Designing a nanobody against a DUF4773 domain-containing protein

The target was a DUF4773 domain-containing protein from Bdelloidea: MFYPFLFLIALNIATISSYETKPNWSGTFNVTPLCNRDVCCCLSGEVNVKEIAYFFMTLSGKLVGQCNGLSTFFLPAIKPSTFSTKLPIVGVMNLSEDSTLVTVESPLGTHCNGRAVRKS

The starting nanobody, numbered sequentially along its chain, was: QVQLQESGGGLVQAGGSLRLSCAASGSSYSILLMGWYRQAPGKEREFVATITDGGYTQYADSVKGRFTISRDNAKNTVYLQMNSLKPEDTAVYYCAVLAQSLGNPDDLRGYWGQGTQVTVSS

Computed backbone of the complex, before any changes:
Amino acid sequence: MFYPFLFLIALNIATISSYETKPNWSGTFNVTPLCNRDVCCCLSGEVNVKEIAYFFMTLSGKLVGQCNGLSTFFLPAIKPSTFSTKLPIVGVMNLSEDSTLVTVESPLGTHCNGRAVRKS
Amino acid sequence: QVQLQESGGGLVQAGGSLRLSCAASGSSYSILLMGWYRQAPGKEREFVATITDGGYTQYADSVKGRFTISRDNAKNTVYLQMNSLKPEDTAVYYCAVLAQSLGNPDDLRGYWGQGTQVTVSS
Repeated sequence: MFYPFLFLIALNIATISSYETKPNWSGTFNVTPLCNRDVCCCLSGEVNVKEIAYFFMTLSGKLVGQCNGLSTFFLPAIKPSTFSTKLPIVGVMNLSEDSTLVTVESPLGTHCNGRAVRKS
Repeated sequence: QVQLQESGGGLVQAGGSLRLSCAASGSSYSILLMGWYRQAPGKEREFVATITDGGYTQYADSVKGRFTISRDNAKNTVYLQMNSLKPEDTAVYYCAVLAQSLGNPDDLRGYWGQGTQVTVSS
């Protein structure tokens, strides 16, 4: 994906913080409506991403929908050095260049995709 | 506390194979994730492969199809089978472990091995 607007204006460097060169995966994200809970297991509420010892992270939060009776999740993972990572079972997680938006491309189809926005 | 014992590094010709091992020992912890990172001279440490306690694996694109990570949960030992080695694979390889305290599930800690040198000659 091209981000041509990333280098458009660089005159006042202190006022432009819409572009980050490094991903920031850690923090709390609010899940926004996207995932169809009637047929999918969906994230709900807040998702917490905690960095552990520089190279690891944990993801935790609530689940709704077709989750086989589970209402929460806890997933240890490698903290990515890039803006995209593939996690088994979960799918492809993408972080926006300003690290404010996470999307999940579900292996089960677009109706199970996820989206969350960084809590300010 | 978790202690790591690495082995299996060495010198090998391009196209050859090596197998790295890392045994995690310690009481009162569950090992959630084990894996390998590497660092070549003058470069940043990079991810190689990881495996969860449930057996799910991830690989860096540069090693996919050549390296295989596996784990013996009974021994808390992770292995990295490295085939079709290239000079670009020359690096210090570090075992990495994410552990969770059995007495306090919120107590999560990362541990690193001392590193083992892998040198692939052309």

All structures and binding effects described here are computed predictions, not measurements.

Step 1. L32->N + Y56->P scored below the starting sequence. In CDR1, L32 had rested against target F74 and P76, while Y56 in CDR2 had covered target P88 and I89. The variant could not be placed reliably on the target. Asparagine is a polar substitute for leucine, and proline constrains the backbone, so either could have disturbed these nonpolar contacts.

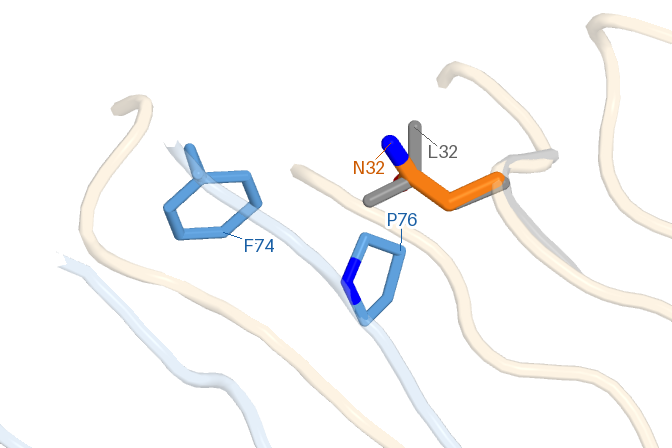
L32->N beside target F74 and P76, with the old side chain gray, the new one orange and target residues blue. In every panel, a dashed line is a polar contact in that particular model; a bond that most other predictions lack is treated as absent in the text.

Step 2. Y56->F + A96->D + L98->G was predicted to bind worse, and the starting sequence remained the parent. In CDR3, A96 had touched target F56, and L98 had lain against target I52, F56 and P76. No trustworthy complex emerged. Adding a charge and deleting a side chain at this hydrophobic patch probably mattered more than removing the hydroxyl from binder Y56, though the effects were not separated.

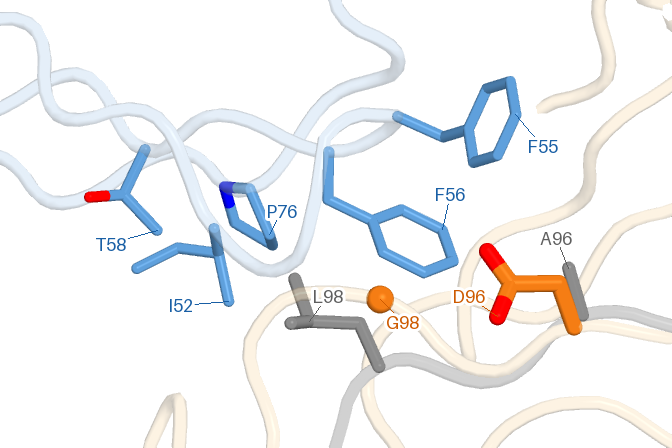
L98->G and A96->D laid onto the parent's pose, near target I52, F56 and P76.

Step 3. G54->F + A96->I was superior by the score and became the parent sequence. CDR2 position 54, previously without a steady contact, now grazed target L75. I96 met target F56 as alanine had, but with more hydrocarbon to offer the ring. Better nonpolar filling may explain the gain, although neither replacement was tested alone. It came even though framework Y37 lost its hydrogen bond to the backbone of target F55 and its contact with target I78, and binder Y56 left target I89.

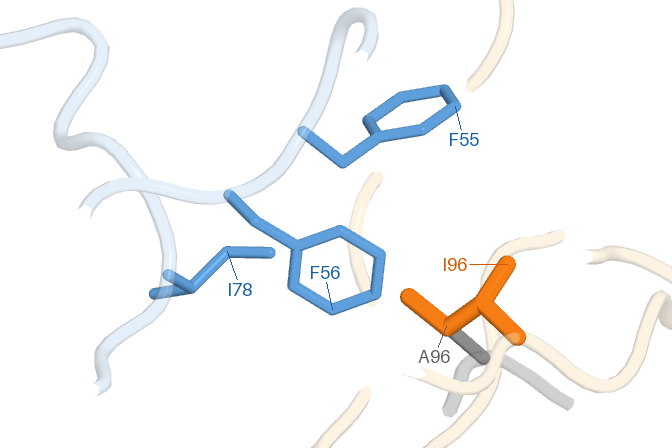
A96->I beside target F55, F56 and I78.

Step 4. L33->N + I96->D was predicted to be strongly deleterious. L33 in CDR1 had contacted target F56, P76 and A77, and I96 had leaned on the same phenylalanine. The variant's binding mode was uncertain. Amides and carboxylates are costly to remove from water, and an aromatic ring probably offered them little in return.

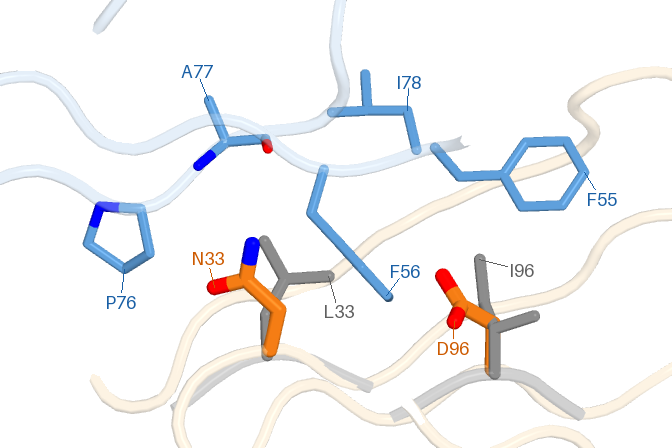
L33->N and I96->D laid onto the parent's pose, near target F56, P76 and A77.

Step 5. L32->I was predicted to be neutral and was not kept. Isoleucine touched target F74 and P76 just as leucine had, suggesting that this CDR1 site accepted either branching pattern in a nonpolar side chain of that size.

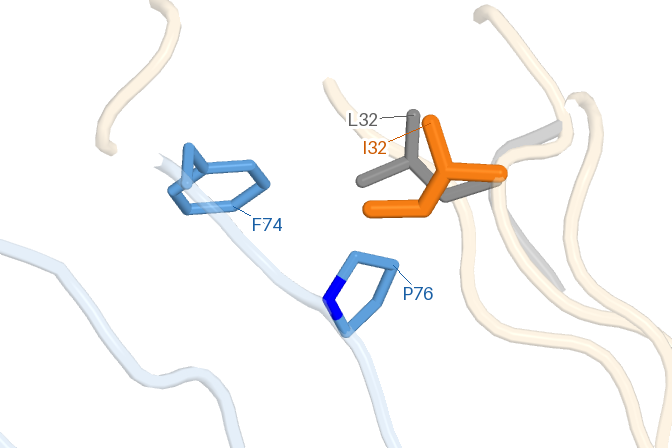
L32->I beside target F74 and P76.

Step 6. Y56->D + G110->S scored far below the parent sequence. Binder Y56 had lain against target P88, and G110 in CDR3 had skimmed target I52, A53 and F56. No dependable pose was found. Aspartate may have been a poor partner for the proline ring, or serine may have crowded a spot where glycine fitted.

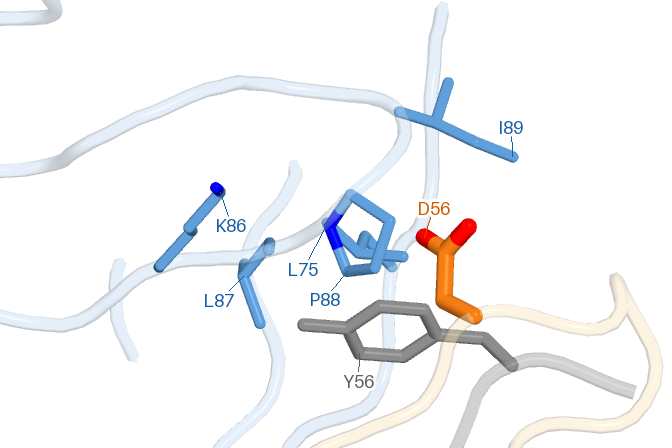
Y56->D beside target K86, P88 and I89.

Step 7. L108->R left the score about unchanged, so the parent sequence stayed. The CDR3 leucine had contacted target I52. Arginine kept that contact and reached target F74, but brought its positive charge close to target K50. The added contact and the repulsion may have offset each other.

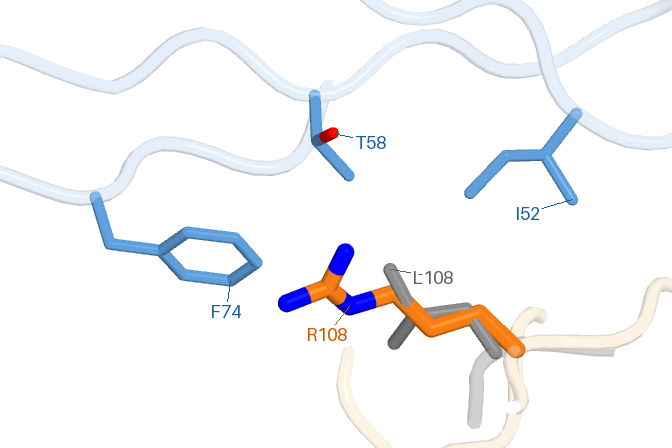
L108->R beside target I52, T58 and F74.

Step 8. F54->Y + L98->R + G110->N was expected to reduce affinity sharply. Binder F54 had only brushed target L75, whereas L98 had sat against target I52 and F56, with G110 at the edge of those same residues. The variant had no reliable placement. A charge in this greasy patch was a plausible cause, as was the loss of glycine's small size and flexibility.

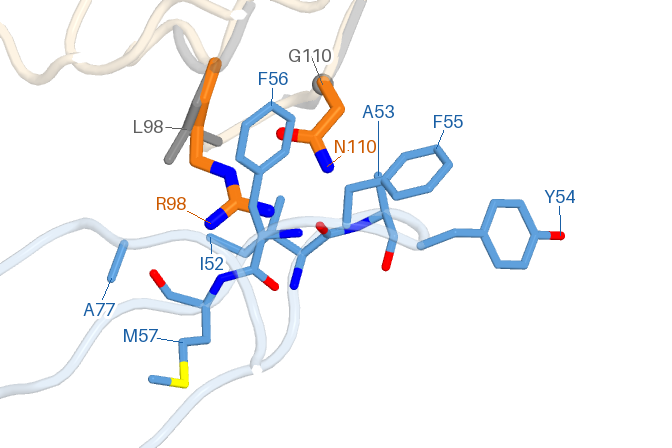
L98->R and G110->N laid onto the parent's pose, near target I52, A53 and F56.

Step 9. R109->I scored level with the parent sequence and was not adopted. Both side chains made only glancing contact with target I52. This CDR3 position seemed too peripheral for extra hydrophobicity to pay off.

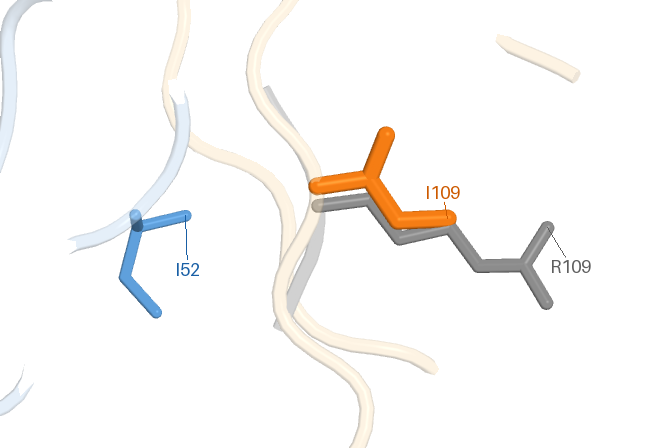
R109->I beside target I52.

Step 10. Y56->L + Q100->R was predicted to bind better, and both replacements were carried forward. Binder L56 kept the contact with target P88 and added target I89. In CDR3, Q100 had scarcely reached target F74, but R100 lay against it. Arginine's long chain and flat, charged tip can suit an aromatic ring, though this step could not apportion the credit.

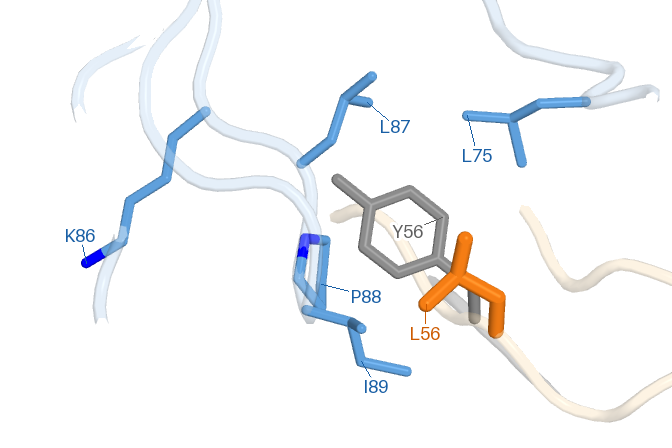
Y56->L beside target L87, P88 and I89.

Step 11. T52->W was inferior by the score. In CDR2, tryptophan turned threonine's faint touch on target P76 into a full contact. Binder R45 also gained target Y54, and binder L108 gained target F74. However, CDR1 lost ground: L32 left target F74, and L33 left target P76 and A77. The bulky ring apparently won its place at its neighbors' expense.

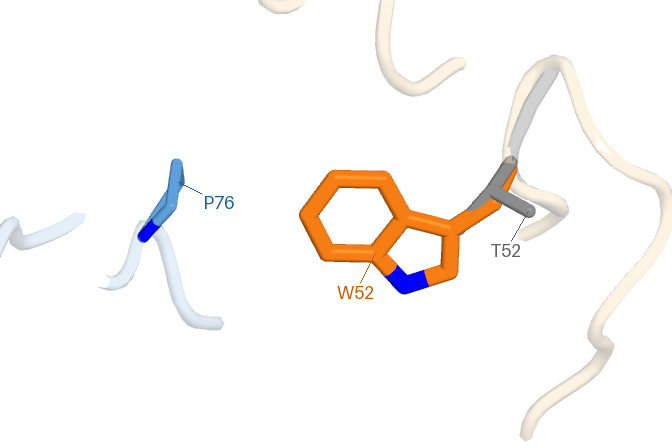
T52->W beside target P76, with the old binder laid onto the new pose.

Step 12. T52->W + L102->R also scored below the parent sequence, which was still that of step 10. W52 again met target P76, binder L108 again gained target F74, and the same CDR1 contacts disappeared. CDR3 position 102 had no steady target contact as either leucine or arginine, and changing it did not rescue the tryptophan.

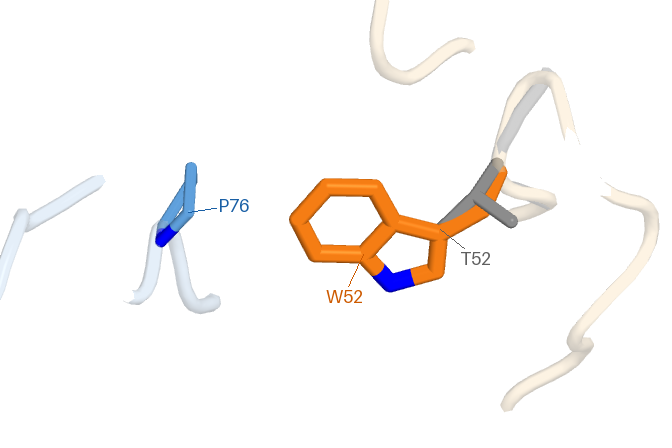
T52->W beside target P76 in this variant, with the old binder laid onto the new pose.

Step 13. I96->V + R100->Y was predicted to bind much worse. I96 had contacted target F56, and R100 had contacted target F74. The complex could no longer be modelled with confidence. Valine offers slightly less bulk, and tyrosine is stiffer than arginine and uncharged, but the old contacts did not explain so large a drop.

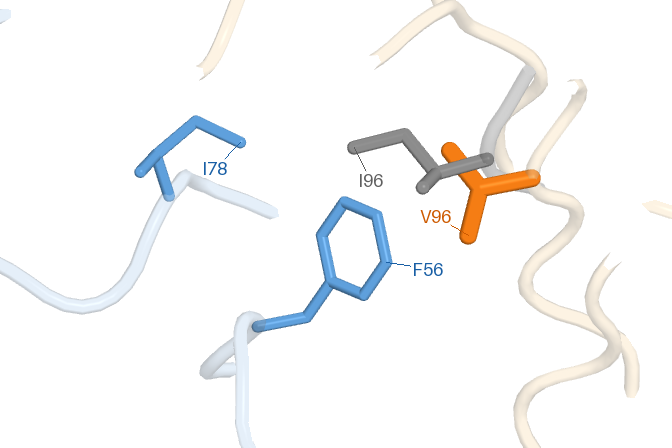
I96->V beside target F56 and I78.

Step 14. T52->W + L102->R + L108->S was expected to enhance affinity and became the parent sequence. W52 now hydrogen-bonded to the backbone of target P76 and lay against target P76, A77 and P88. R102 still had no steady contact, and S108 only skimmed target I52 and F74. Binder L33 gained target I78 and binder L98 gained target P76, although L32 lost target F74 and L33 lost target P76. Only L108->S distinguished this variant from step 12, so serine made the difference in this background. Giving up leucine's bulk against target I52 may have let the nanobody settle so that the tryptophan fitted.

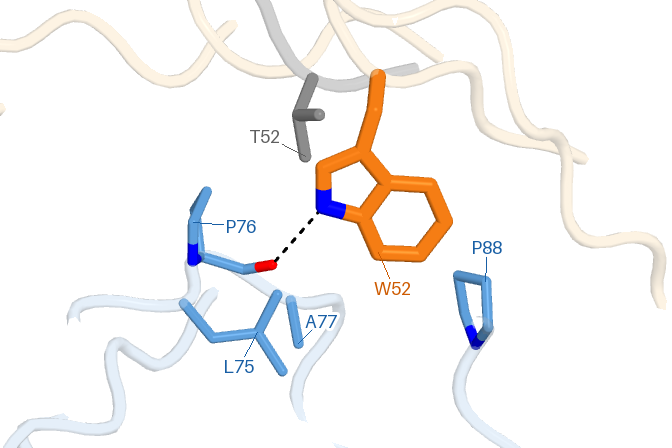
T52->W beside target L75, P76, A77 and P88.

Step 15. R100->N + S108->N was far inferior by the score. R100 had rested on target F74, with S108 lightly touching target I52 and F74, and the variant yielded no credible pose. Asparagine at 100 was probably too short to replace arginine on the ring. At 108, where arginine had earlier been tolerated, size alone was not an obvious explanation.

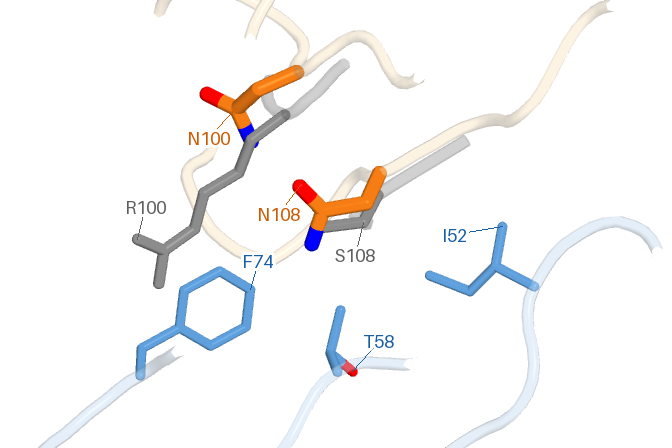
S108->N and R100->N beside target I52, T58 and F74.

Step 16. I96->R + L98->R + G110->S was predicted to be highly deleterious. Between them, I96 and L98 had covered target I52, F55, F56 and P76, with G110 close by. No convincing complex was obtained. Arginines here would probably have forced like charges together on a hydrophobic surface, and the serine may have added strain.

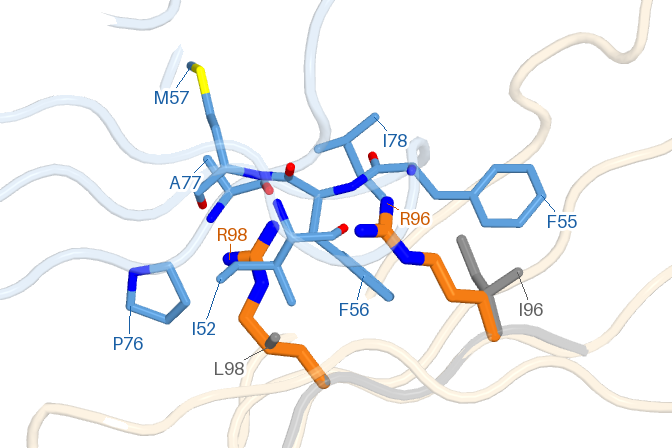
L98->R and I96->R laid onto the parent's pose, near target I52, F55, F56 and P76.

Step 17. V97->H scored well below the parent sequence, a large drop that left the pose uncertain. V97 had made only marginal contact with target F56, too little to account for this. Sitting between I96 and L98, it may instead have supported the base of CDR3 in a way that the larger, more polar histidine could not.

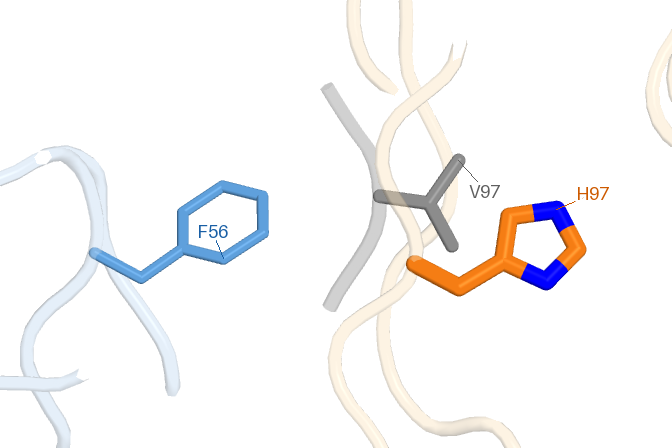
V97->H beside target F56.

Step 18. L56->Y was predicted to be beneficial and was kept. The restored CDR2 tyrosine contacted target P88 without leucine's contact to target I89, and binder F54 now reached P88 too. Aromatic rings stack well against proline, so gathering W52, F54 and Y56 around it may have outweighed the lost contact. Tyrosine's advantage here also hinted that Q100->R had driven the gain in step 10, although the background had since changed.

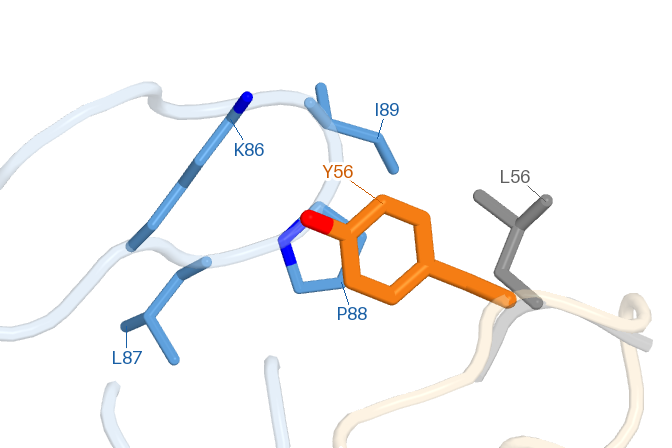
L56->Y beside target K86, L87, P88 and I89.

The best design overall came from step 18 and scored far above the start, with a confidently predicted interface. It carried T52->W + G54->F + A96->I + Q100->R + L102->R + L108->S: QVQLQESGGGLVQAGGSLRLSCAASGSSYSILLMGWYRQAPGKEREFVATIWDFGYTQYADSVKGRFTISRDNAKNTVYLQMNSLKPEDTAVYYCIVLARSRGNPDDSRGYWGQGTQVTVSS

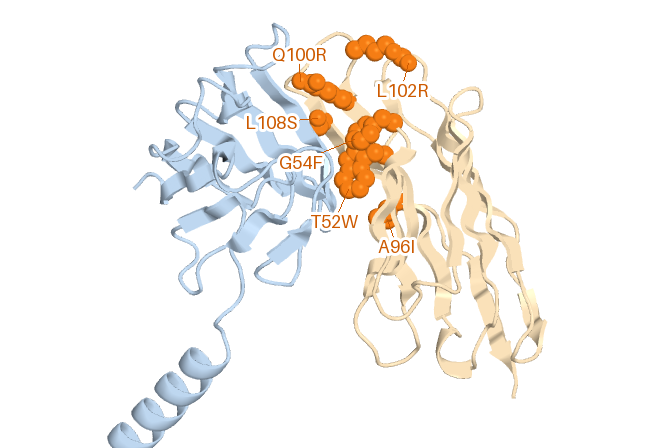
The whole final complex, with the target pale blue, the binder pale orange and side chains that differ from the start as orange spheres.

Overall, the predictions favored a largely nonpolar binder surface against the target's strands and adjoining loops. Hydrophobic side chains at binder L33, I96 and L98 covered target F56 and its neighbors. Framework Y37, R45 and W112 met target F55, while binder Y37, F47 and T50 met target I78. Binder position 32, against target P76, had accepted leucine or isoleucine.

Around target P88, the predictions favored aromatic rings at binder 52, 54 and 56, with tryptophan at 52 also bonding to the backbone of target P76. That tryptophan helped only in the variant with serine at binder 108. Arginine at binder 100 was the favored partner for target F74, whereas binder 102 and 109 offered little direct contact.

The predictions argued against histidine at binder 97. They also disfavored variants that put charged or polar residues at binder 33, 96 or 98, put aspartate or proline at 56, or replaced R100 or G110. Those replacements were always tested in combinations, so each individual warning remained an inference.